# Fitting a minibinder to the strand and helix of a Bet v I-like protein

A protein surface that mixes exposed strand, hydrophobic side chains and charges of both signs poses an awkward chemical problem. A binder has to cover the greasy parts while leaving each polar group either a partner or access to water. Here that surface belonged to a Bet v I/Major latex protein domain-containing protein from the 50 kb inversion clade, and the binder was a 77-residue minibinder. Every structure and binding outcome below was computed, with no experimental measurement behind it.

Target sequence: MALTGKLSVEVTLQTPAAKYFNIFITQFHKFQNICERIHEAKMHEGDNWHVPHSVKNWTLIVDGKPIKLKEKIEAIDKENKSVTYNFFDGDISKNYKVFKVFLQVFEKSDGGASIKFTIEYEKISENVEAPYGFLEFFEKSAKDIDSHLLKA

Starting binder: MSRAAYQREFIELARSHLAILRRHAGDPDGRPAMKAAYRDFQRQFDEIQERSGGLEISSPEFVAAILEVRRVFEEAQ

This is the structural model for those sequences.
Amino acid sequence: MALTGKLSVEVTLQTPAAKYFNIFITQFHKFQNICERIHEAKMHEGDNWHVPHSVKNWTLIVDGKPIKLKEKIEAIDKENKSVTYNFFDGDISKNYKVFKVFLQVFEKSDGGASIKFTIEYEKISENVEAPYGFLEFFEKSAKDIDSHLLKA
Amino acid sequence: MSRAAYQREFIELARSHLAILRRHAGDPDGRPAMKAAYRDFQRQFDEIQERSGGLEISSPEFVAAILEVRRVFEEAQ
């Protein structure tokens, strides 16, 4: 029986890769004002949104329903334009022992970019479904961020 | 098996189960069949994930198919 799994979604962007990636490491606290599916983000522990030891509380819309979770950054790799997040507590821990989100931004030859989100998960039981709803959440949020950056 | 072959397998799984769900949508007498089909979809999805070793598959077609299965199932509940 497969309690562990990996889901990913990749989104094509018009914003150049460096500019797009930069918003995740400098303006993460602003995403509740940019993304339709992010209703609330607030610091739970720490005072810096962009470092591994800080813990944030989020209210997200997934599958049309509000869910609450905690997030912390596990790693930032500026050279490869990637971030690893750990989602935990709240509605996450009701279904998953492990819920890691890895994002990476890639340059494209046409001057644009793509962003890939990978969810690595371990269910608490066989009766828990895979986190399909997060694929739509990441795709929509990535597009909202791209639209925001293109207006600036 | 290649990334493209697994991607086709996931899409085919979603599409076949979507057809079953749609046949029963809107009929209260069809709800047990819809629940059974959705459970079977989840079971088979997990089997493909295990066989693929969790291969990262990113395509708009794959994402759209899975999300449509979920939308149809949830609206009928």

In the starting model, binder helix 2 lay against target L7, K123, E129 and Y132. The following loop reached target K6, S8 and K116, and binder helix 3 met target V9, D63, Y132 and E136. Each mutant was made from the running best, and its substitutions were carried forward only if the prediction improved.

## The two contacting helices

The Y38->M mutant was predicted to bind about as strongly as the starting design. On binder helix 2, tyrosine had hydrogen-bonded to target E129, which methionine only grazed. New contacts elsewhere, including a backbone hydrogen bond between binder I57 and target K6, may have offset the loss.

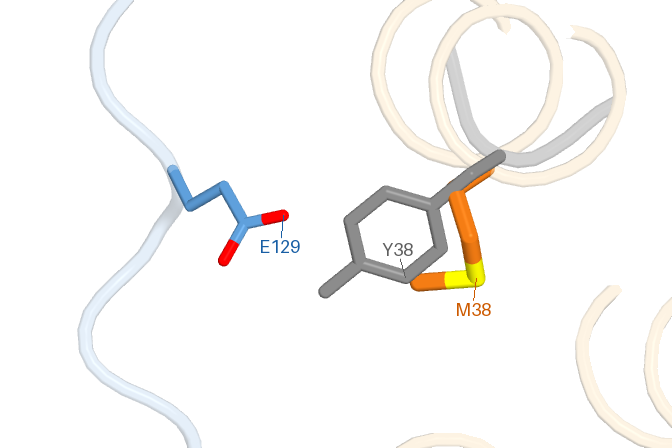
Binder Y38->M beside target E129, with the old side chain in gray, the new one in orange and the target residue in blue. Each close-up shows one of several predicted models, with close polar atoms joined by dashes; the discussion ignores those that don't recur across predictions.

Together, V63->L and E74->R on binder helix 3 strengthened predicted binding. The longer leucine kept valine's contact with target V9 and also reached L135, while arginine turned a repulsion with target D63 into a salt bridge. Binder I57 also formed backbone hydrogen bonds to target K6 and S8. Neither substitution could be credited separately, and both entered the running best.

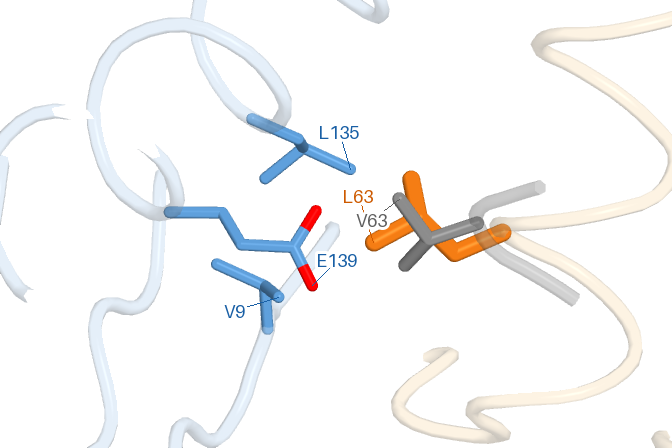
Binder V63->L with target V9, L135 and E139.

I66->Y was computed to be highly unfavorable. Isoleucine on binder helix 3 had rested against target Y132, and the mutant could not be placed reliably on the target. A tyrosine ring was probably too bulky for that space.

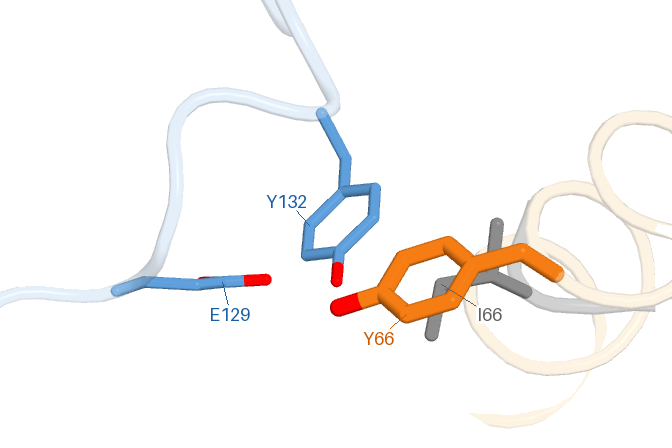
Binder I66->Y with target E129 and Y132.

## The loop and the helices on either side

For E56->D with S58->A in the binder loop, the predicted verdict was little change. Aspartate kept the salt bridge to target K116 and the hydrogen bond to S8, but gave up glutamate's packing and its hydrogen bond to target T118. Binder position 58 only skimmed the target either way. A shorter acid seemed adequate, even though binder I57 lost its backbone bond to target K6.

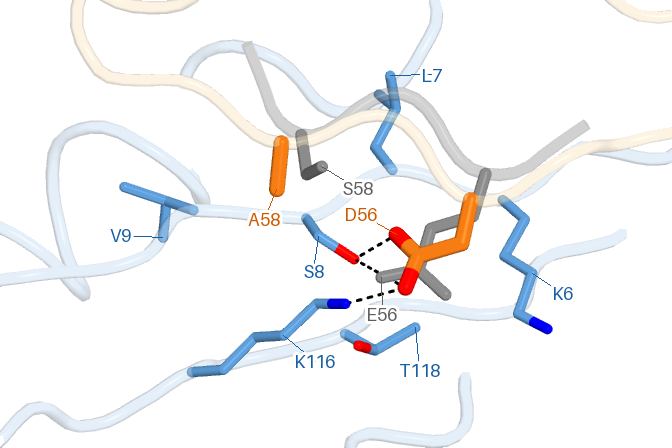
Binder E56->D and S58->A with target K6, S8, K116 and T118.

When F41->M and E56->W were introduced, modelled binding weakened. On binder helix 2, methionine lost phenylalanine's packing against target Y132. In the loop, tryptophan still touched target K6 but gave up the K116 salt bridge and the hydrogen bonds to target S8 and T118. Either substitution could have been responsible.

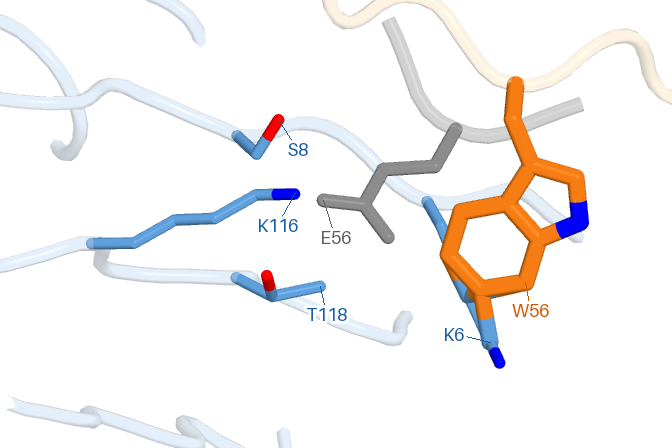
Binder E56->W with target K6, S8, K116 and T118.

The mutant carrying D46->Q and L67->N was expected to bind less strongly than the running best. On binder helix 2, the salt bridge from position 46 to target K123 became a hydrogen bond. On helix 3, asparagine hardly reached target E136, where leucine had packed. The cost may have come from lost charge pairing, lost packing or both.

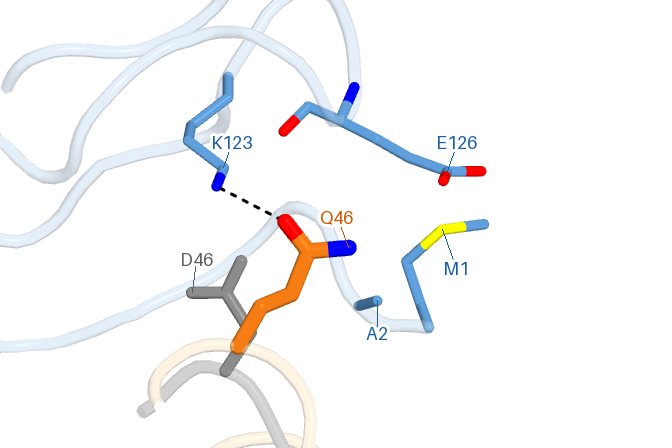
Binder D46->Q with target M1, A2, K123 and E126.

R39->Y on binder helix 2 left predicted binding essentially as it was. Neither side chain made lasting contact with the target, which probably explains the indifference.

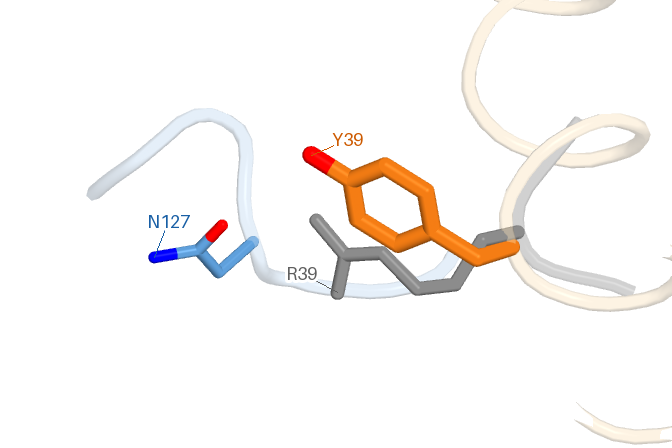
Binder R39->Y with target N127.

D46->W with R70->S was strongly unfavorable in the prediction, and no dependable bound arrangement emerged. Binder D46 had paired with target K123, while binder R70 had bridged target D63 and E129 and leaned on Y132. Removing salt bridges from both helices at once was a plausible cause, though tryptophan's bulk may also have mattered.

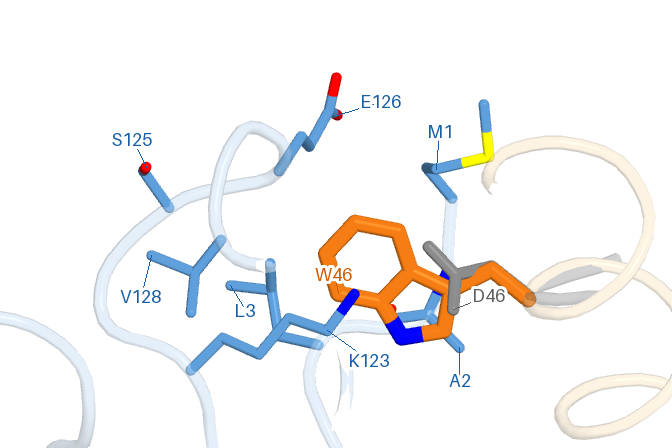
Binder D46->W laid onto the earlier design's pose, with target residues including M1, A2, K123 and E126.

## Helix 3 and the target's Y132 region

The computed verdict on I66->V was an improvement, and valine joined the running best. It packed against target Y132 as isoleucine had, and binder E50 gained a hydrogen bond to the backbone of target A2. Trimming one carbon may have let the binder settle more comfortably.

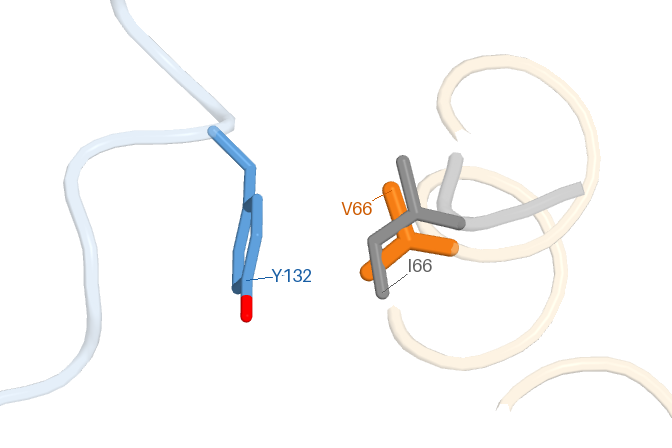
Binder I66->V with target Y132.

When E56->R and F62->Y were introduced, predicted binding fell sharply, leaving the binder's placement uncertain. Binder E56 had been forming salt bridges with target K6 and K116, so arginine would bring a positive charge to two lysines. Binder F62 had packed against target Y132, where an added hydroxyl might also have been costly.

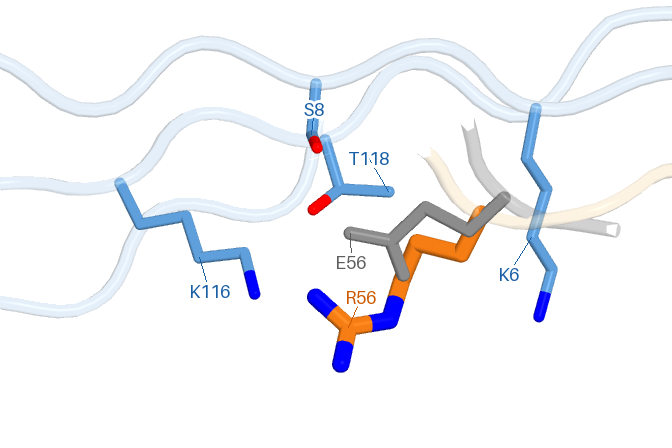
Binder E56->R with target K6, S8, K116 and T118.

The A64->R mutant was predicted to bind more strongly and became the running best. Alanine on binder helix 3 had made no consistent target contact, whereas the long, positive arginine reached target E139. That salt bridge apparently outweighed the loss of packing between binder F41 and target Y132.

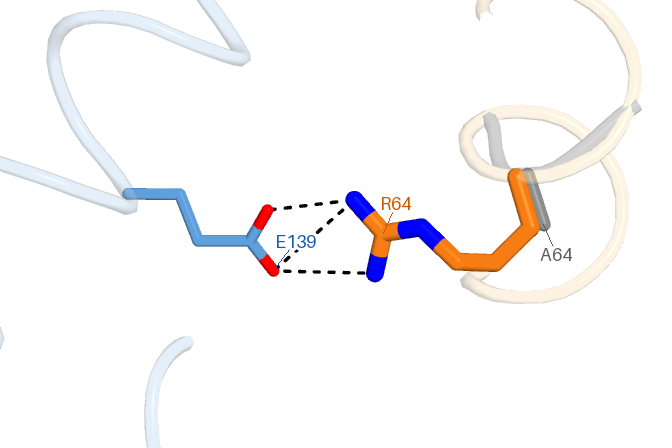
Binder A64->R with target E139.

Y38->I on binder helix 2 weakened modelled binding. The hydrogen bond to target E129 disappeared, and isoleucine found no replacement. Methionine had lost the same bond without penalty in an earlier design, so the bond alone did not explain the result. Isoleucine's branched shape or the changed background may have mattered.

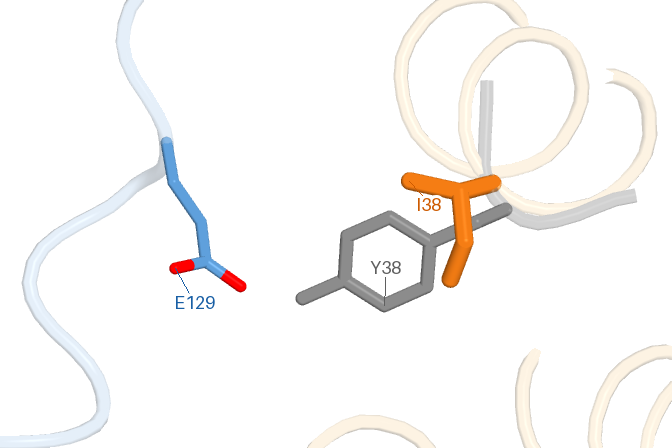
Binder Y38->I with target E129.

## Along the target strand and back to helix 3

I57->Y in the binder loop was predicted to be very unfavorable. Isoleucine had packed against target L7 while its backbone hydrogen-bonded to target K6 and S8, much as neighboring strands pair in a sheet. Tyrosine lost both bonds and merely brushed the strand, suggesting that its ring pushed the backbones out of alignment.

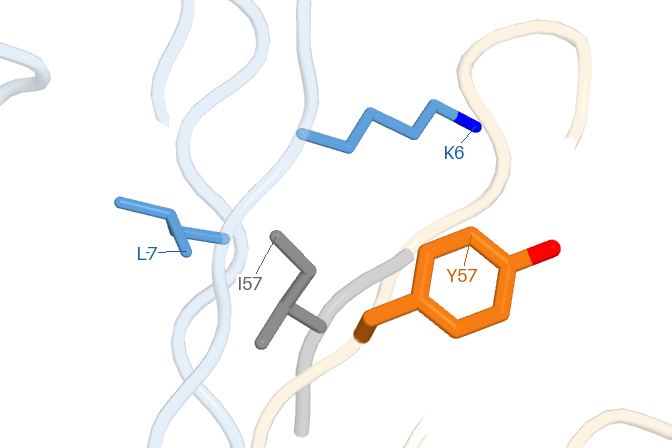
Binder I57->Y with target K6 and L7.

For E56->K with L67->R, the computed verdict was much weaker binding. Lysine replaced the loop's salt bridges with a like charge beside target K116. On helix 3, arginine added salt bridges to target E136 and E139, but lost leucine's contact with target Y132, and binder R64 lost its own bridge to E139. The charge reversal was a likely contributor, although it was not tested alone.

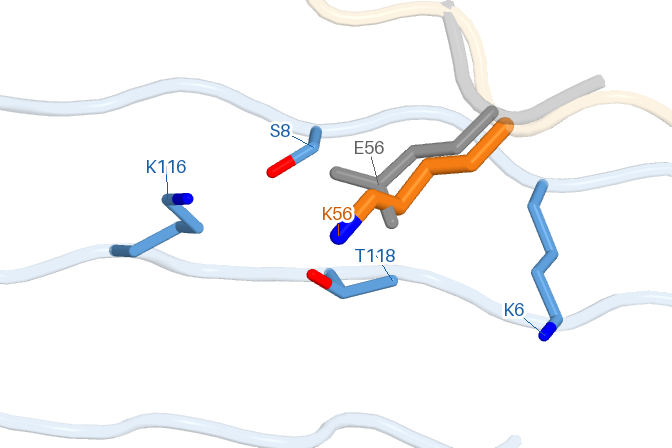
Binder E56->K with target K6, S8, K116 and T118.

When R43->V and V66->F were introduced, predicted binding dropped steeply. Valine on binder helix 2 picked up a contact with target M1, and phenylalanine still touched target Y132. However, binder F62 came away from Y132, and binder Q49 and E56 lost their bonds to target Y121 and K6, respectively. As with tyrosine, a ring at binder position 66 may have wedged the surfaces apart.

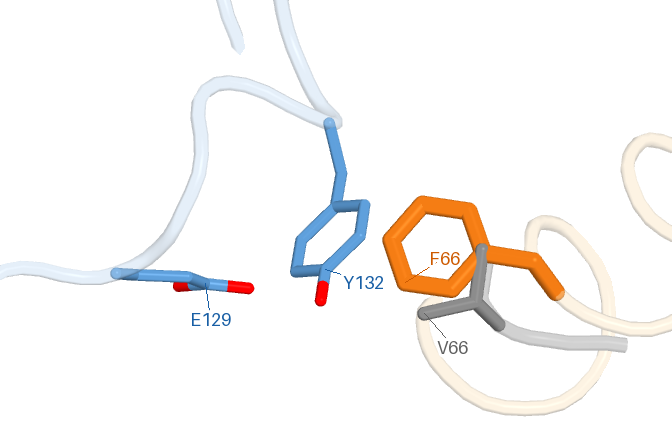
Binder V66->F with target E129 and Y132.

The I57->V mutant was expected to bind more strongly than the running best and replaced it. Valine preserved both backbone hydrogen bonds and the packing against target L7. Binder F41, F45 and Q49 gained packing against target Y132, L7 and G5, respectively, so the smaller side chain may have let helix 2 draw closer.

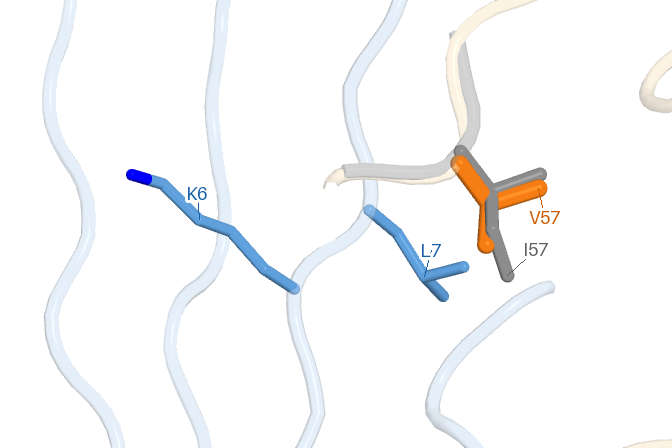
Binder I57->V with target K6 and L7.

E75->A on binder helix 3 made no appreciable difference to computed binding and was not kept. Neither glutamate nor alanine engaged the target in any sustained way.

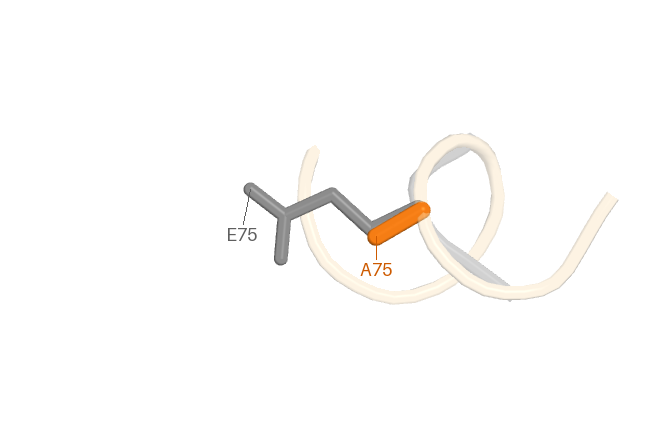
Binder E75->A, with no target residue close enough to be drawn.

## The interface as a whole

The best design overall combined I57->V, V63->L, A64->R, I66->V and E74->R. It was predicted to bind far better than the starting design, and its interface was modelled with confidence.

Final binder: MSRAAYQREFIELARSHLAILRRHAGDPDGRPAMKAAYRDFQRQFDEIQERSGGLEVSSPEFLRAVLEVRRVFREAQ

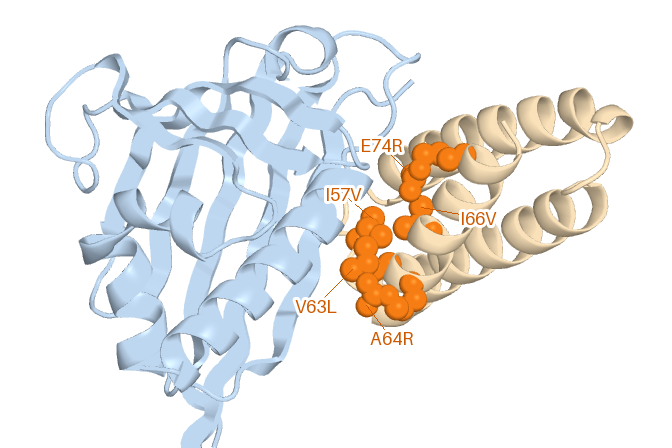
The final complex, with the target in pale blue, the binder in pale orange and the side chains that differ from the start as orange spheres.

Along the target strand, the predictions favor a binder loop that pairs its backbone with target K6 and S8. That calls for a compact hydrophobic residue at binder position 57, with valine the best of those tried, and an acid at 56 facing target K116. Around target Y132, they favor a small valine at binder position 66, set among binder F41, F45 and F62. Leucines at binder positions 63 and 67 extend the packing to target V9, L135 and E136.

Around this core, the favored design matches charges: binder D46 to target K123, binder R64 to target E139, binder R70 to target D63 and E129, and binder R74 to target D63. Of these, only R64 was tested by itself. Binder positions 39 and 75 appear tolerant. The predictions argue against aromatic rings at binder positions 57 and 66 and against isoleucine at 38. On the less direct evidence of paired substitutions, they also argue against tryptophan or a positive charge at 56, and against removing the salt bridges at 46 and 70.